User: An exposed phenylalanine on a loop between helices marks this site on a bacterial four helix bundle protein.

The target is: MKEEGKKYENDLEKRTFRFSVDVIKFLKTIKYSKENDVLKYQLAKAATSIGANYEEAQGAFSKEDFKYKISICFREAKEANYWLRILKEVGISNNETLYDLIQESSELKNIFGSIMKKIHFRKDV

The starting nanobody is: QLQLVESGGGLVQAGGSMRLSCAASRNEIIVYMGWHRQAPGKQRELVAKINKRGTLYADSVKGRFTISRDNTKNTVYLQMNSLKVEDTAVYYCAAFSMALYIDYWGQGTQVTVSS

This is the structural model for those sequences.
Amino acid sequence: MKEEGKKYENDLEKRTFRFSVDVIKFLKTIKYSKENDVLKYQLAKAATSIGANYEEAQGAFSKEDFKYKISICFREAKEANYWLRILKEVGISNNETLYDLIQESSELKNIFGSIMKKIHFRKDV
Amino acid sequence: QLQLVESGGGLVQAGGSMRLSCAASRNEIIVYMGWHRQAPGKQRELVAKINKRGTLYADSVKGRFTISRDNTKNTVYLQMNSLKVEDTAVYYCAAFSMALYIDYWGQGTQVTVSS
Repeated sequence: MKEEGKKYENDLEKRTFRFSVDVIKFLKTIKYSKENDVLKYQLAKAATSIGANYEEAQGAFSKEDFKYKISICFREAKEANYWLRILKEVGISNNETLYDLIQESSELKNIFGSIMKKIHFRKDV
Repeated sequence: QLQLVESGGGLVQAGGSMRLSCAASRNEIIVYMGWHRQAPGKQRELVAKINKRGTLYADSVKGRFTISRDNTKNTVYLQMNSLKVEDTAVYYCAAFSMALYIDYWGQGTQVTVSS
């Protein structure tokens, strides 16, 4: 498992952007129905909010502001993962794309959760 | 461990200009960098901060000082123009690193503005 010392390029910024795009593309492949409309809306909102809030975190001028924005990213990643798992269970789509998105949302959830823990343990000022 | 290396301080006449530099010793992601200063007998105060989205300045330096960042490096600059005797202070570089999620401080560099 990688620890500190991994590459510090803005991979997370690109990764959350890509996730948003991939979820929207995936949702376009799902046939419209009244039953699906709520799930599609909720997933689209949660998935795109991850990257949007991470972008806002890049504008932080304090550790507390940064932590707050990351906490939103964490919540939205958990929610996106939940909706994707719902789509799987109700059988709306059963392909590699859905499984990949479930895995990616889980990884994003874990990444933001880890960041939250590190910030919590690093008290200064 | 991240270390901040400041350079560029010294003596300058009032009305003059000076440029400070601060380089991070490692290539890691910095959320924000900035400058604070401490004049004799005074508390340390914010001068300027910069992040990916913008800048923030203390009112006392707005319009005279410009903070900038090299997007390809973890290096921040403070261009100080129209210097006043009141700007005399030790200037400290600060950075918030994403690698460890803590604030780092430089050792400080003296800026002295003579009349």

How do they meet?

Model: All structures and outcomes here are computed, not measured. Binder Y32, K49, N51 and L56 surround that phenylalanine, target F61, while the binder's CDR3 loop covers target F66 and a neighbouring helix.

User: The first step makes two binder substitutions, G to I at position 54 and F to Q at position 96. What is the expected binding outcome?

Model: Likely greatly impaired relative to the start, which remains the running best. Binder G54 grazes target F61, and F96 rests against target K63 and F66. The variant cannot be placed reliably, so lost aromatic packing is only a possible cause.

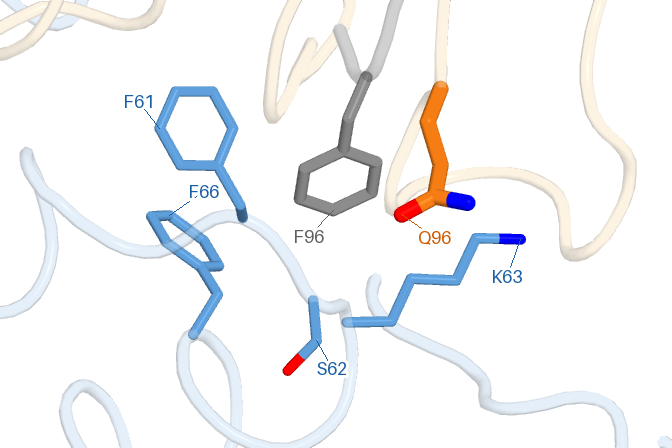
F to Q at position 96 near target F61, S62, K63 and F66, with the old side chain gray, the new orange and target residues blue. Only one of the repeated predictions is pictured each time, with dashes for its possible hydrogen bonds; the text goes by what most predictions agree on, which may be fewer bonds.

User: Is the effect on affinity of E to Y at position 28 with G to F at position 54 positive, negative or null?

Model: Roughly null, as predicted, so neither is kept. Position 28 has no stable partner either way. F54 reaches target G59 and F61, and binder I29 meets target E9, without apparent benefit.

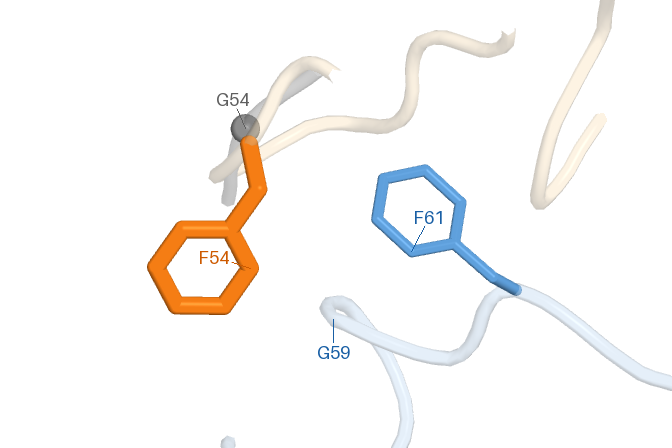
G to F at position 54 near target G59 and F61.

User: What does F to I at position 96 do to affinity?

Model: It lowers predicted affinity. Isoleucine still touches target K63 but misses F66, and a new salt bridge from binder D103 to target K63 does not compensate. The ring's reach probably matters.

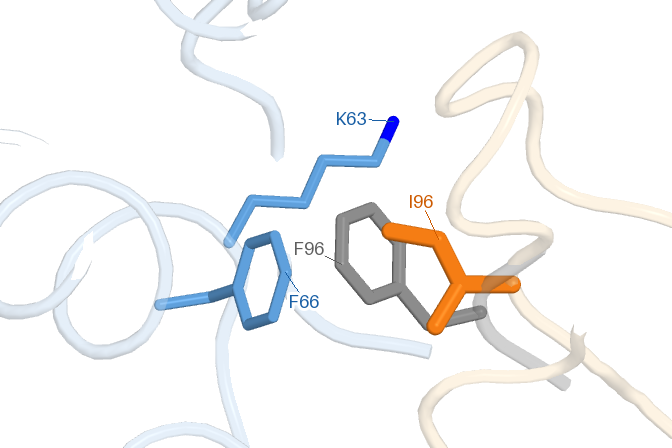
F to I at position 96 near target K63 and F66.

User: Is binding preserved, improved or reduced following N to I at position 51?

Model: Sharply reduced, in the prediction. N51 hydrogen bonds to the backbone of target G59 and A60. Isoleucine's side chain cannot, which may explain why no dependable binding mode emerges.

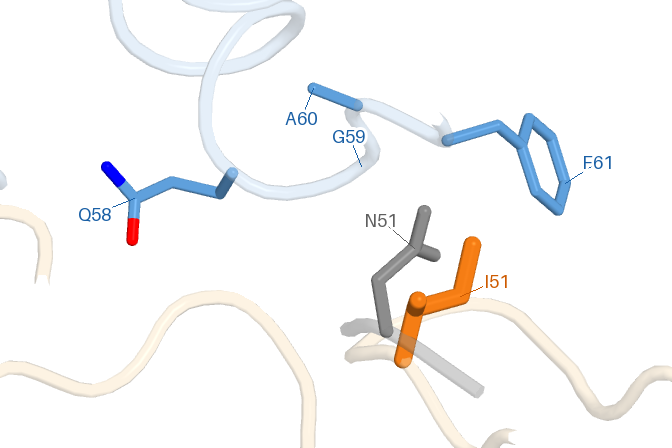
N to I at position 51 near target Q58 through F61.

User: Does the variant with N to F at position 51 and I to H at position 102 lose affinity?

Model: Yes, predicted affinity falls. Phenylalanine also lacks N51's polar group, and histidine replaces a side chain lying against target R122. The variant's placement is uncertain, and the effects cannot be separated.

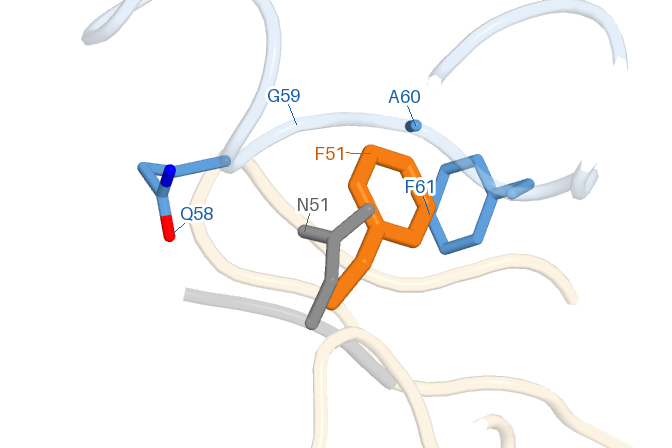
N to F at position 51, overlaid on the earlier pose, near target Q58 through F61.

User: What is expected from I to N at position 29 with A to E at position 99?

Model: Binding is expected to improve, making this the running best. The contacts do not explain it: N29 only brushes target E9, position 99 has no lasting partner, and binder I102 leaves target R122.

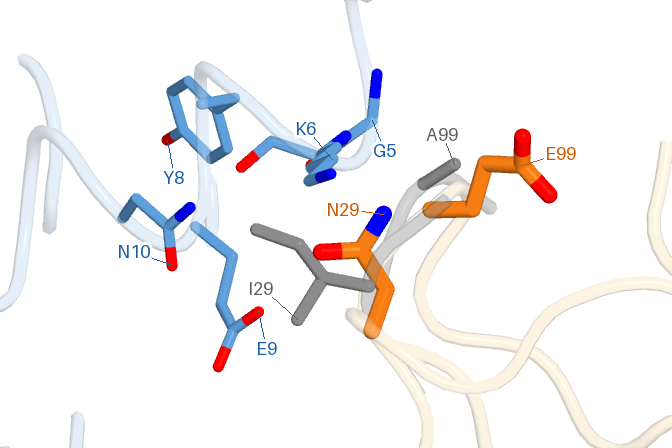
I to N at position 29 and A to E at position 99, with target G5, K6, Y8, E9 and N10.

User: Is the effect of Y to N at position 32 with M to W at position 98 positive, negative or null?

Model: Strongly negative for predicted affinity. Y32 lies along target A60 through S62 and hydrogen bonds to target K63's backbone; asparagine bonds only to target A60. W98 reaches target I115, but binder Y101 loses target F66, I115 and K118, perhaps crowded out.

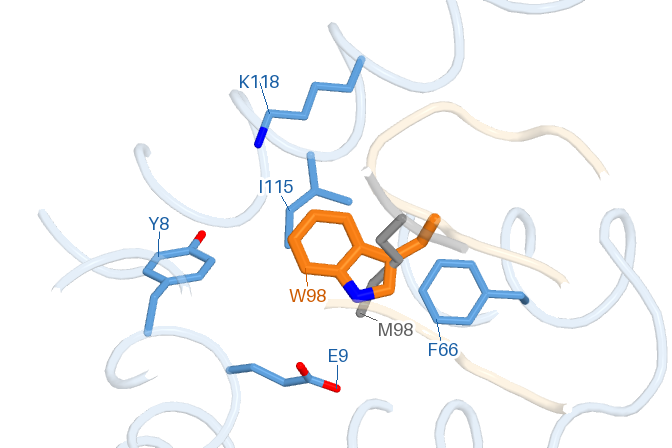
M to W at position 98 near target F66, I115 and K118, with the old binder overlaid on the new pose.

User: What do N to L at position 51 and M to L at position 98 do to affinity?

Model: They lower modelled affinity greatly. L98 retains target F66, but L51 gives up the hydrogen bonds to target G59 and A60, a plausible cause. Binder V31 and K49 also lose packing against target F66 and F61, respectively.

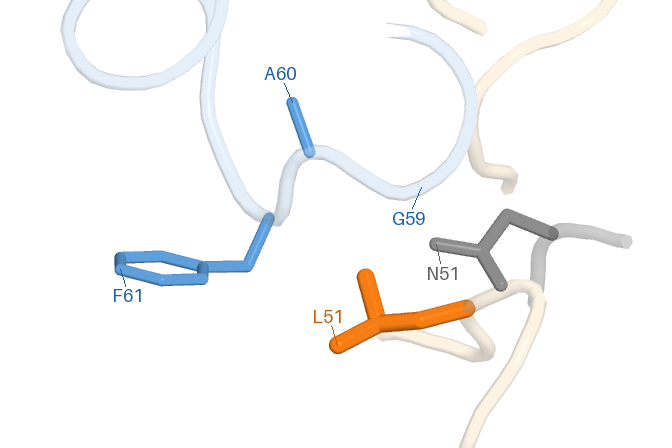
N to L at position 51 near target G59, A60 and F61.

User: Is binding preserved, improved or reduced following Y to F at position 32 and Y to R at position 101?

Model: Predicted binding is reduced. F32 lacks the hydroxyl for bonding to target K63. R101 touches target H120 instead of F66, I115, K118 and I119, a largely hydrophobic patch that probably prefers a ring.

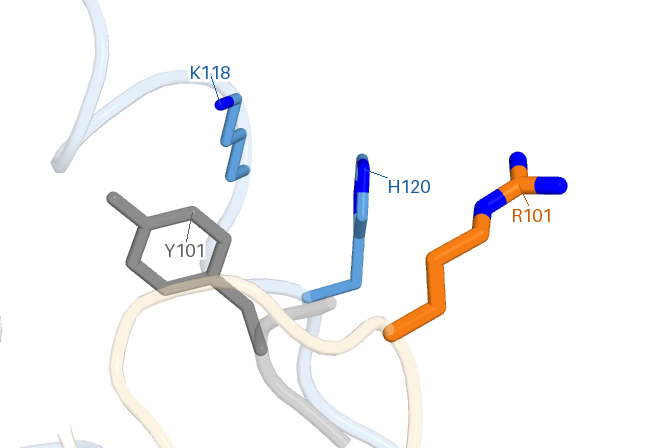
Y to R at position 101 near target K118 and H120, with the old binder overlaid on the new pose.

User: Does the variant with N to S at position 51 lose affinity?

Model: No, it gains predicted affinity and becomes the running best. Serine keeps the hydrogen bond to target G59, though not A60. Binder R53 now bonds to target E56's backbone and meets target F61, suggesting that a smaller polar residue lets CDR2 settle better.

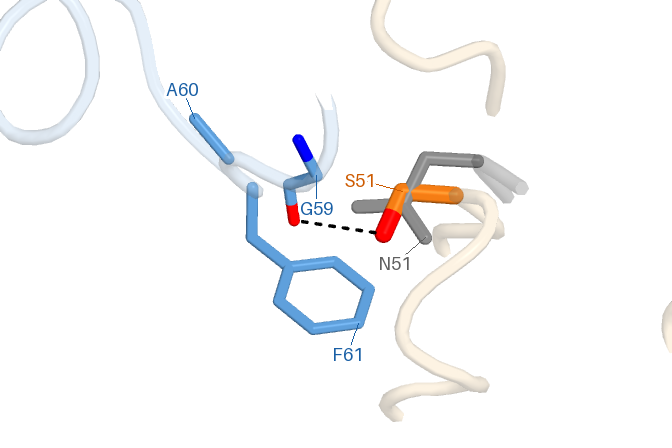
N to S at position 51 near target G59, A60 and F61.

User: What is the expected outcome of L to T at position 100 with D to E at position 103?

Model: Improved binding is predicted, and both join the running best. Where L100 skims target R122, T100 hydrogen bonds to it through its own backbone, which may help. E103 keeps aspartate's backbone bonds to target D124 and V125, and still sits near D124's like charge. Neither substitution is tested alone.

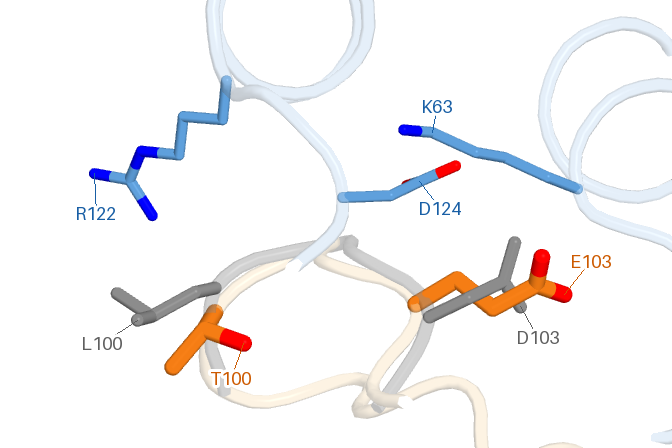
L to T at position 100 and D to E at position 103 near target K63, R122 and D124.

User: Is the effect of Y to L at position 32 with Y to H at position 101 positive, negative or null?

Model: Strongly negative for computed affinity. One tyrosine holds the target's F61 loop and the other its patch around F66 and I115. With both replaced, no convincing complex is found.

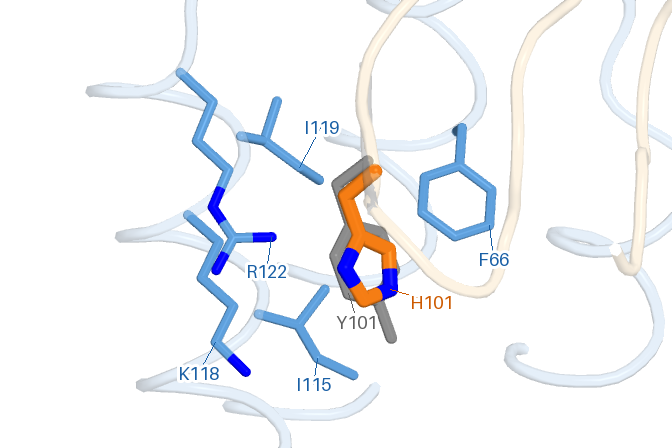
Y to H at position 101, overlaid on the earlier pose, near target F66, I115, K118 and I119.

User: What do Y to F at position 32 and G to Y at position 54 do to affinity?

Model: They lower predicted affinity steeply. Binder Y54 gains packing against target G59 and F61, but the hydrogen bonds from binder positions 32 and 51 to target K63 and G59 disappear. Extra packing seems a poor exchange for them.

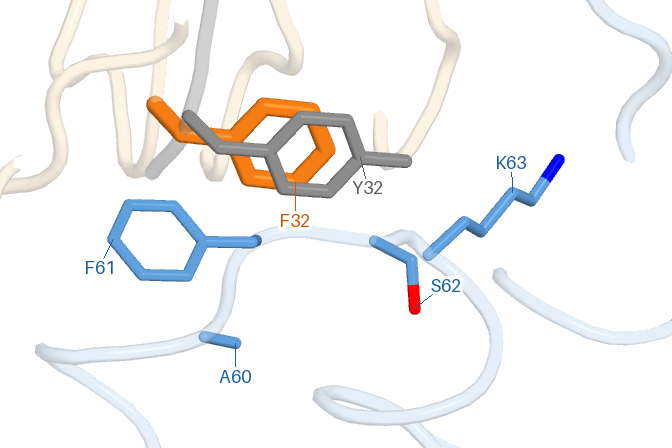
Y to F at position 32 near target A60 through K63.

User: Is binding preserved, improved or reduced following I to F at position 30?

Model: Preserved, as modelled, and the running best stands. Neither side chain engages the target consistently. Binder E99 approaches the like-charged target E9 without evident cost.

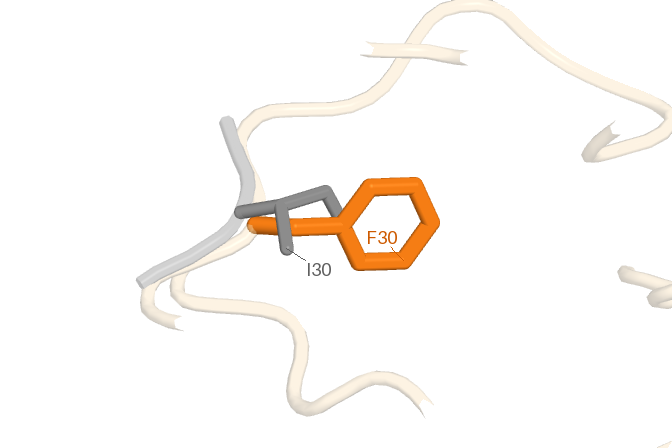
I to F at position 30, with no target residue close enough to draw.

User: Does the variant with Y to N at position 32 and Y to R at position 104 lose affinity?

Model: Yes, a loss is predicted. R104 keeps contact with target V125, while N32 bonds to target A60 instead of K63. Binder K49 loses its hydrogen bond to target F61, and binder I102 leaves target V125, so either substitution could contribute.

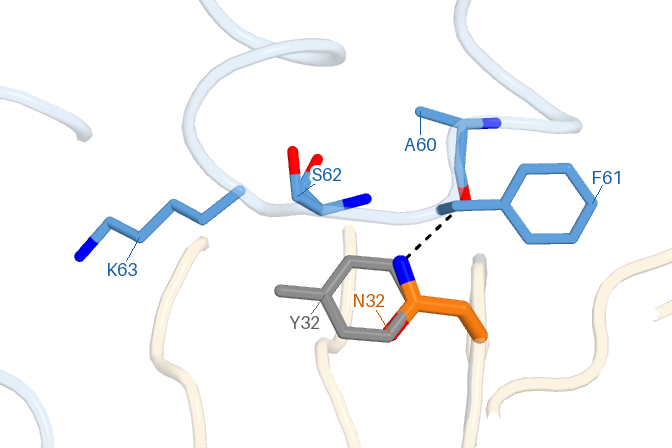
Y to N at position 32 near target A60 through K63.

User: What is expected from S to N at position 51 with R to L at position 53?

Model: Binding is expected to be impaired. N51 regains its bond to target A60, but L53 loses arginine's bond to target E56 and contact with target F61. This fits serine's earlier advantage without isolating arginine's share.

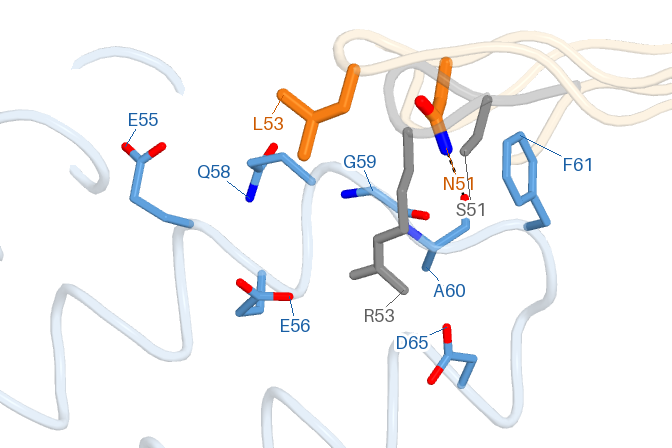
S to N at position 51 and R to L at position 53 near target E56 and Q58 through F61.

User: Is the effect of N to I at position 29 positive, negative or null?

Model: Essentially null for predicted affinity, so N29 stays. Isoleucine adds a contact with target G5 to no clear advantage. This hints that E99 mattered more in their shared step, though the surrounding sequence now differs.

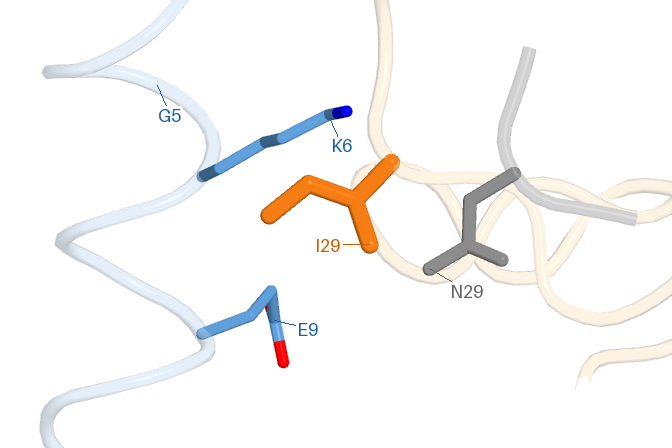
N to I at position 29 near target G5, K6 and E9.

User: Which design is best overall?

Model: The one carrying N29, S51, E99, T100 and E103, which is predicted to bind far better than the start.

Its sequence is: QLQLVESGGGLVQAGGSMRLSCAASRNENIVYMGWHRQAPGKQRELVAKISKRGTLYADSVKGRFTISRDNTKNTVYLQMNSLKVEDTAVYYCAAFSMETYIEYWGQGTQVTVSS

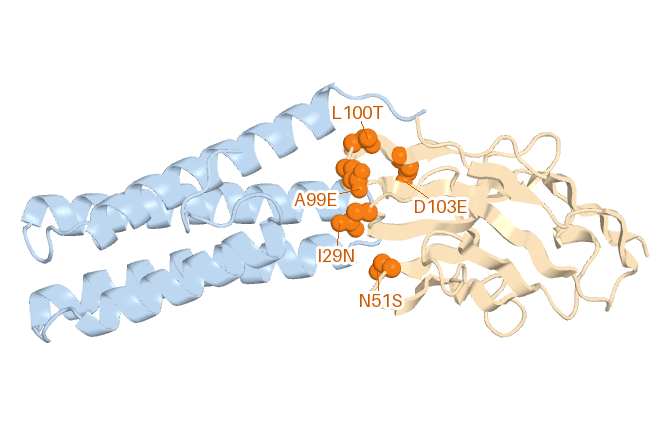
The final complex, with the target pale blue, the binder pale orange and side chains differing from the start as orange spheres.

User: What does this target want from a binder?

Model: The predictions favor hydrogen bonds to the loop backbone around target F61, supplied by binder Y32, K49, S51 and R53. Position 51 does best small and polar. Every variant lacking Y32 fares worse, though each carries another substitution.

They also favor aromatic rings at target F66: binder F96, supported by a single substitution, and Y101, supported only by paired ones. Binder T100, E103 and W105 add backbone hydrogen bonds along the target's tail, R122 to V125. Binder positions 28 to 30 appear tolerant, and E99's possible benefit remains unexplained.

On these predictions, avoid bulky hydrophobic residues at position 51, removing the ring at 96, and replacing either tyrosine at 32 or 101.